Scientist: A methionine sits amid the lysines of this site on a HEPN domain-containing protein from Weeksellaceae.

The target is: MAINNYEDKSDKTHASAVLLNKNNHYNSSIHCYYYSCFQLLKHFLIEVCNYTEQELNDKTKDKDSHNTIITLAKKYFIENGINSTTLFSCLMLVKKHRITADYKQKFVQKSEVEDVEKKTLYFINDIKKRL

The starting 94-residue minibinder is: MSLEEFLKFLKKEAEESEGKNEALGELLKELIDQAEENIKLIEELKQKNAKKGKLTDEQIEQFAEEEYQLFIDFYEDFLEDVKEEEAEKKKKKQ

Here is the predicted structure of the unmutated complex.
Amino acid sequence: MAINNYEDKSDKTHASAVLLNKNNHYNSSIHCYYYSCFQLLKHFLIEVCNYTEQELNDKTKDKDSHNTIITLAKKYFIENGINSTTLFSCLMLVKKHRITADYKQKFVQKSEVEDVEKKTLYFINDIKKRL
Amino acid sequence: MSLEEFLKFLKKEAEESEGKNEALGELLKELIDQAEENIKLIEELKQKNAKKGKLTDEQIEQFAEEEYQLFIDFYEDFLEDVKEEEAEKKKKKQ
């Protein structure tokens, strides 16, 4: 039986994002906020959608694993009649801020991190309700 | 209305932006990859749905349209950020 630690990893990554935010390390905070969402989504796929970790690894070995994981989650929602547009628009916005943080010379501003924090909390809380 | 037509547009934009704006280039790569995954999902849903009755063709088309609108709204928001940055650069140089 496989051990799934992704929820605990997500919680710890989120706590790191909060600490980085409080210390004005905004670029790193956004990375941790985003990654915490991704780790929780893996947990959701394993615990709710009944994927094994091996199945997820097989599906992602030739591709960018983030978008494959997101699409598998979207598949669950549409197949169960659940509208997921708002949920995944939050994740796309967090991803936009991560790209900006990585690829622009300007430092991320506090207002951008505050937006990321709000969207991340919405995403995490919604996914956790479904666990 | 067509995510396939939007995908063609994104690929053209990615080619034209090569080497000019790194952040836009990375955003376009992410949108292209997500659009390709969504198109595959939509095709899968249509193939599986024919006789099961759990999803109608109309529900699948509504999902496709909502995803298309999400992608275009996201792309247009990013372009507005680029325009604001360009305006700020011009203001500082004056």

Colleague: The binder meets that surface mainly through helices 2 and 3. Every structure here is modeled, and every binding outcome is a prediction from that model, not a measurement.

Scientist: What does p.Leu31Val do in helix 2?

Colleague: It is predicted to impair binding. Leu31 only grazes target Met92, and the shorter valine makes no lasting contact. Contacts with target Lys104 and Asn83 also disappear, perhaps because valine supports the helix less well.

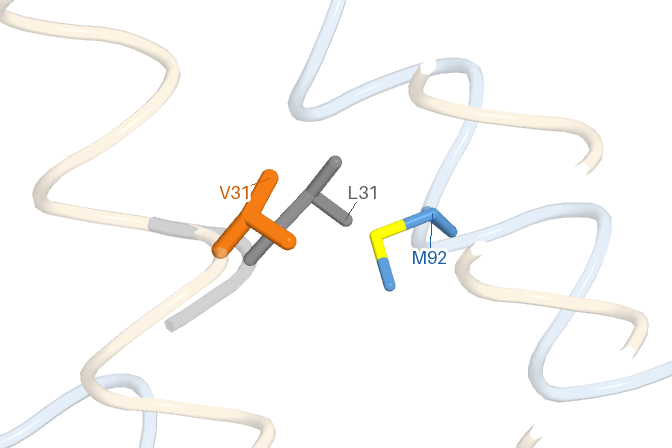
Edit p.Leu31Val near target Met92, with the old side chain gray, the new one orange and target residues blue. Here and below, any dashes link polar atoms that lie close in one sampled model; the description keeps to bonds found in a majority of the models.

Scientist: And p.Leu45Glu/p.Phe74Glu, one in each contact helix?

Colleague: A large predicted loss. Leu45 rests against target Ile78 and Glu79, and Phe74 against target Met92 and Leu93, but the variant has no reliable placement. Burying charge in these largely nonpolar patches is probably costly, though neither edit is isolated.

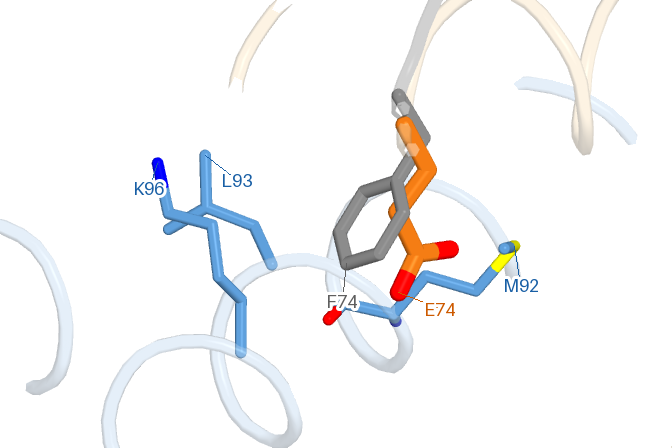
Edit p.Phe74Glu, overlaid on the parent pose, near target Met92, Leu93 and Lys96.

Scientist: How does p.Glu30Arg fare in helix 2?

Colleague: Predicted binding is much weaker. Glu30 forms a salt bridge with target Lys95 and a hydrogen bond with target Asn67. Arginine plausibly repels that lysine, although the resulting arrangement is uncertain.

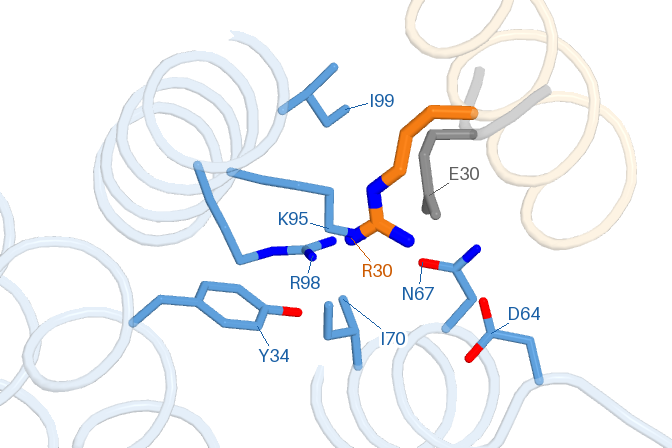
Edit p.Glu30Arg, overlaid on the parent pose, near target Asn67, Lys95, Arg98 and Ile99.

Scientist: What about p.Lys40Glu, further along that helix?

Colleague: Predicted binding is about the same. The edit removes a positive charge near target Lys63, but glutamate finds no steady partner. The parent sequence stays.

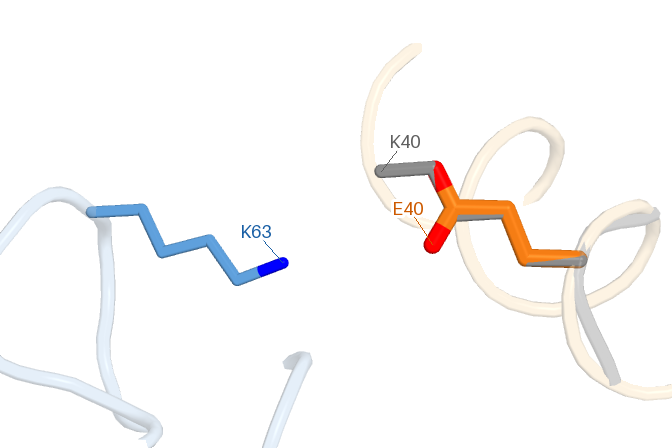
Edit p.Lys40Glu near target Lys63.

Scientist: What comes of p.Glu37Tyr/p.Leu55Ser/p.Asp81Tyr?

Colleague: This step is strongly disfavored by the calculation. It removes acids that pair with target Lys63 and Lys96, plus a loop leucine touching target Ile78. With no trustworthy model of the complex, the new contacts are unknown, and no single edit can be blamed.

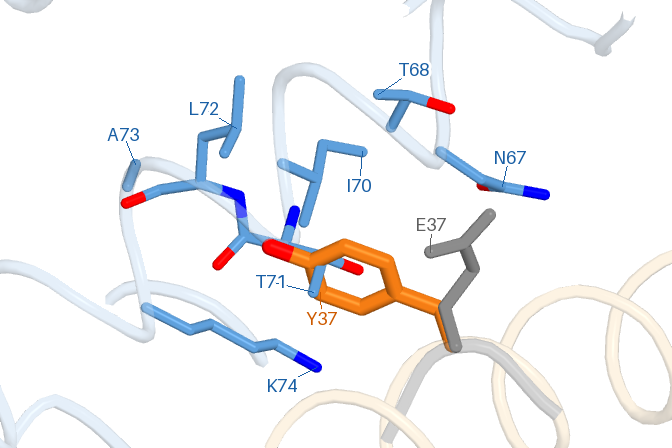
Edit p.Glu37Tyr, overlaid on the parent pose, near target Asn67, Thr71 and Lys74.

Scientist: And three aromatics, p.Glu26Tyr/p.Glu30Phe/p.Asp81Phe?

Colleague: That makes a poorer predicted binder. Tyr26 keeps target Tyr103 and adds Ile99 and a hydrogen bond to Arg98. Phe30 lies against target Asn67 and Lys95, and Phe81 against target Thr100 and Lys104. However, salt bridges to target Lys95, Lys96 and Lys104 vanish, which may outweigh the new packing.

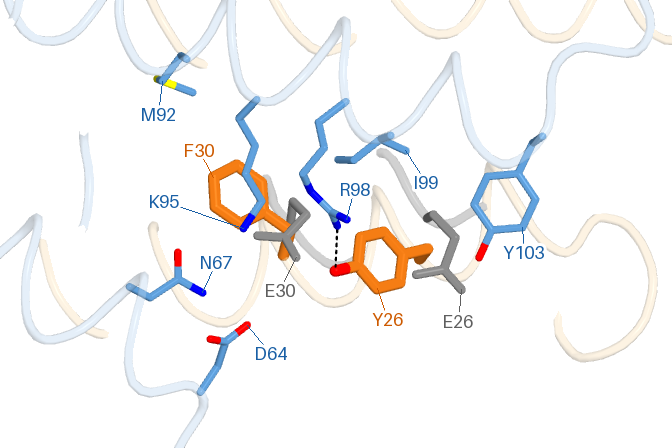
Edits p.Glu26Tyr/p.Glu30Phe near target Asn67, Lys95, Arg98, Ile99 and Tyr103.

Scientist: What happens with p.Glu30Val/p.Leu55Phe?

Colleague: The predicted loss is large, and the binder cannot be placed with confidence. Valine cannot replace the salt bridge to target Lys95, and phenylalanine may crowd the loop's contact with target Ile78. Either could contribute.

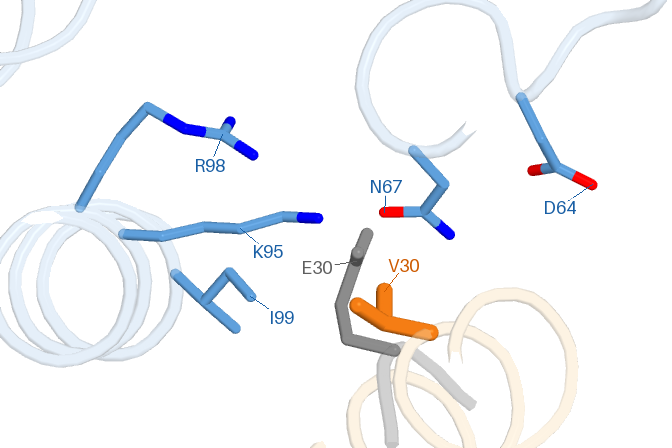
Edit p.Glu30Val near target Asn67, Lys95 and Ile99.

Scientist: How about p.Leu27Tyr in helix 2?

Colleague: The prediction hardly moves. Leu27 just brushes target Ile99, whereas tyrosine settles against both Ile99 and Lys96. Meanwhile binder Leu70 and Phe71 lose target Met92, possibly offsetting that. This variant is not carried forward.

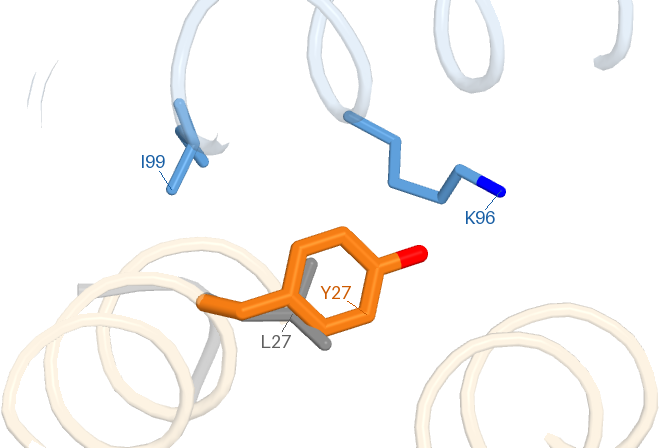
Edit p.Leu27Tyr near target Lys96 and Ile99.

Scientist: And p.Glu65Gln in helix 3?

Colleague: Predicted binding is essentially unchanged. Neither side chain steadily touches the target, so this charge seems to matter little. The edit is dropped.

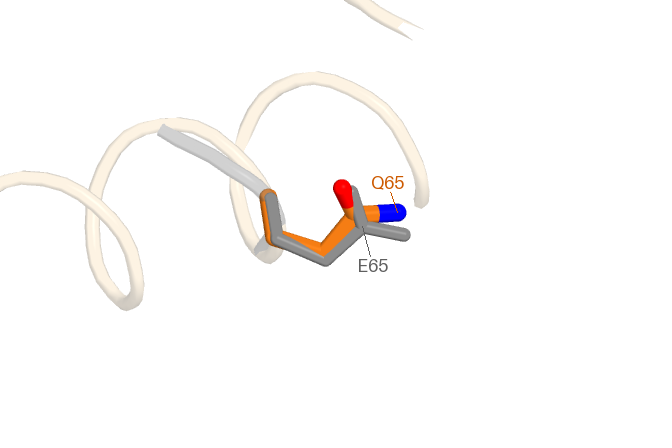
Edit p.Glu65Gln, with no target residue close enough to draw.

Scientist: What does p.Asp33Asn/p.Leu70Tyr give?

Colleague: A predicted loss. Asp33 hydrogen-bonds to target Asn67, which asparagine scarcely reaches. Tyr70 keeps leucine's contacts with target Ser89 and Met92, but binder Phe71 loses that methionine, and binder Leu45 loses target Glu79. The missing bond, the bulkier ring or both could be responsible.

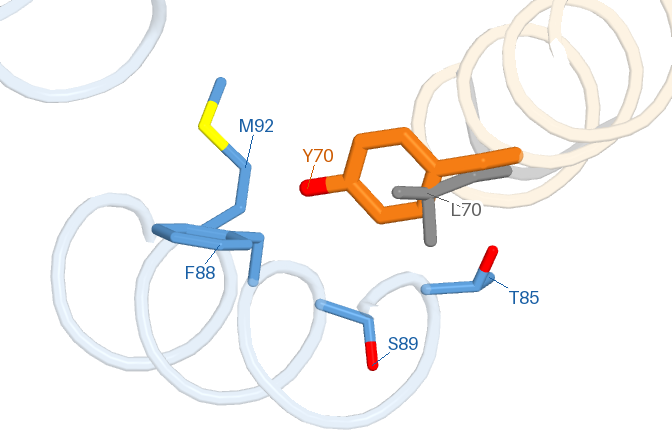
Edit p.Leu70Tyr near target Thr85, Phe88, Ser89 and Met92.

Scientist: And p.Glu85Arg, late in helix 3?

Colleague: Predicted binding is weaker. Glu85 forms a salt bridge with target Lys104. Arginine still lies against that lysine, likely turning attraction into repulsion, and binder Ala23 loses touch with it.

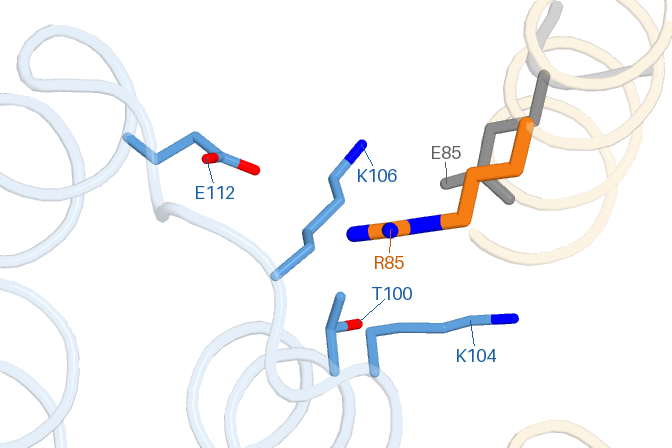
Edit p.Glu85Arg near target Thr100, Lys104, Lys106 and Glu112.

Scientist: What about the helix 2 neighbors p.Glu44Phe/p.Leu45Ile?

Colleague: Together they are predicted to impair binding severely, leaving no dependable pose. Glu44 pairs with target Lys75, and Leu45 contacts target Ile78 and Glu79. Phenylalanine removes the charge, while isoleucine branches nearer the backbone and may fit differently. Their effects cannot be separated.

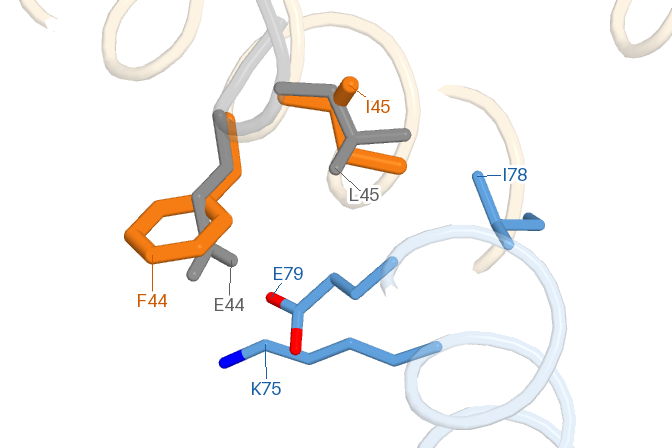
Edits p.Glu44Phe/p.Leu45Ile near target Lys75, Ile78 and Glu79.

Scientist: How does p.Glu37Asn compare?

Colleague: It is about level in the calculation. Asparagine keeps contact with target Thr71 but gives up Asn67 and the salt bridge to Lys63, suggesting that this bridge is dispensable. The parent sequence is still the starting one.

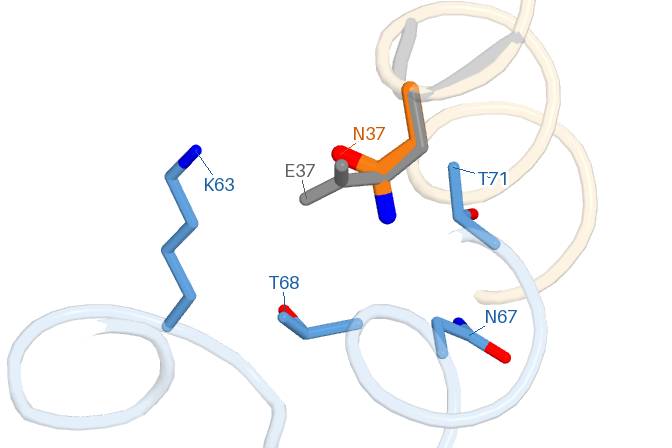
Edit p.Glu37Asn near target Lys63, Asn67, Thr68 and Thr71.

Scientist: And p.Leu27Tyr/p.Glu37Leu?

Colleague: A predicted gain, and this becomes the parent sequence. Leu37 forgoes the bridge to target Lys63 but keeps Asn67 and Thr71, while Tyr27 reaches target Met92 and Lys96. That methionine also gains binder Leu31 and loses binder Leu70 and Phe71. Since tyrosine alone changes little, Leu37 appears to make the difference, by itself or with Tyr27. Leucine may cover this patch without the cost of stripping water from a polar group.

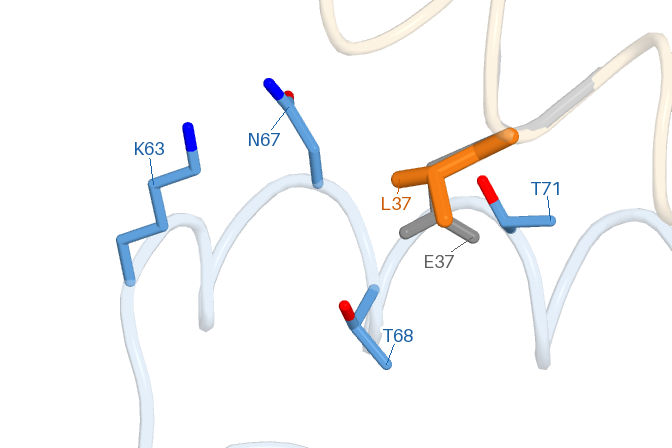
Edit p.Glu37Leu near target Lys63, Asn67, Thr68 and Thr71.

Scientist: What does p.Glu30Asp do on that parent?

Colleague: It is predicted to improve binding and is kept. Aspartate preserves the hydrogen bond to target Asn67, the salt bridge to Lys95 and the contact with Ile99. Binder Leu70 regains target Ser89 and Met92, while binder Tyr27 and Leu31 leave that methionine and binder Lys48 loses its bridge to target Glu79. The shorter acid may seat the helix better, but the contacts do not clearly explain the result.

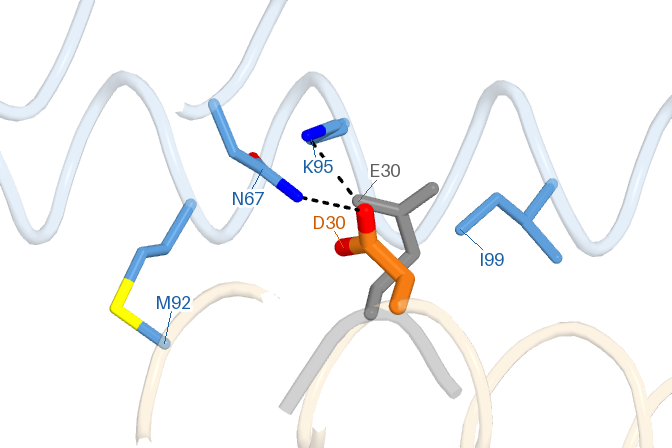
Edit p.Glu30Asp near target Asn67, Met92, Lys95 and Ile99.

Scientist: How does p.Ala23Leu/p.Phe74Ile/p.Phe78Ala fare?

Colleague: The step is favored by the calculation, and all three edits carry forward. Leu23 meets target Tyr103 and Lys104, as alanine does. Ile74 keeps target Met92 and Leu93 and trades Ser89 for Lys96. Ala78 retains target Lys96 but releases Thr100, which now hydrogen-bonds to binder Tyr27. Binder Asp77 also reaches target Lys96, although binder Glu88 loses its bridge to target Lys106. Removing two rings may make room for the tyrosine, but no edit earns the credit alone.

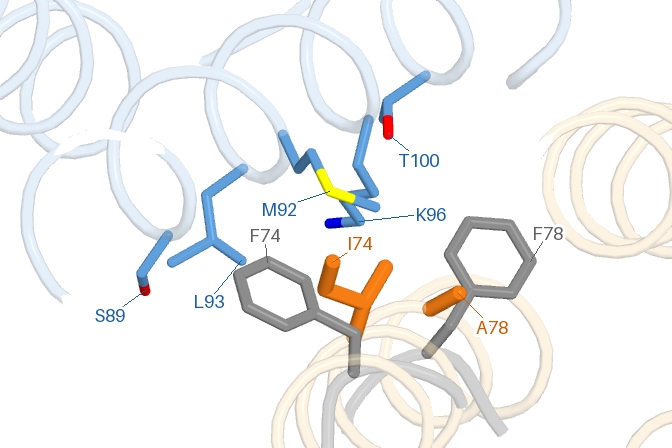
Edits p.Phe74Ile/p.Phe78Ala near target Ser89, Met92, Leu93, Lys96 and Thr100.

Scientist: Which design comes out best overall?

Colleague: The one carrying p.Ala23Leu/p.Leu27Tyr/p.Glu30Asp/p.Glu37Leu/p.Phe74Ile/p.Phe78Ala. Its interface is confidently modeled, and predicted binding is much stronger than at the start.

Its sequence is: MSLEEFLKFLKKEAEESEGKNELLGEYLKDLIDQAELNIKLIEELKQKNAKKGKLTDEQIEQFAEEEYQLFIDIYEDALEDVKEEEAEKKKKKQ

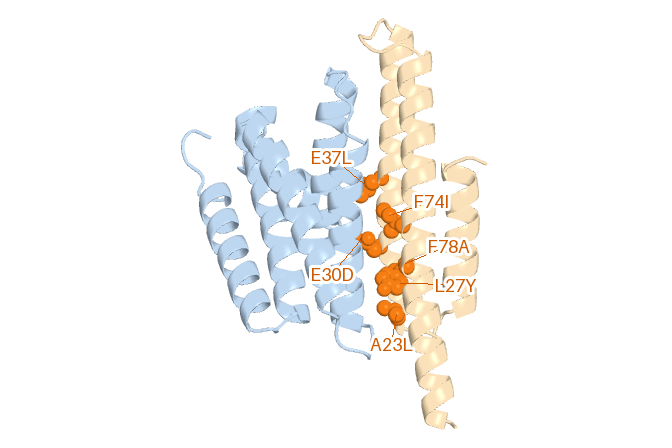
The final complex, with the target pale blue, the binder pale orange and side chains that differ from the start as orange spheres.

Scientist: So what does this target want from a binder?

Colleague: The predictions favor nonpolar packing bordered by acids. Binder Leu70, Phe71 and Ile74 cover target Met92, while binder Leu45, Leu55 and Phe63 surround target Ile78. Leucine suits binder position 37, against target Thr71. Tyr27 reaches target Thr100 in the favored combination with Leu23 and smaller side chains at 74 and 78.

At binder position 30, the calculation prefers an acid, especially aspartate, facing target Lys95 and Asn67, with binder Asp33 also bonding to that asparagine. Binder acids at 44, 67, 77, 81 and 84 pair with the target's lysines.

The predictions argue against arginine at 30 or 85 and valine at 31. Less certainly, because those edits come in groups, they disfavor putting charge into the nonpolar patches or trading lysine-paired acids for aromatic rings.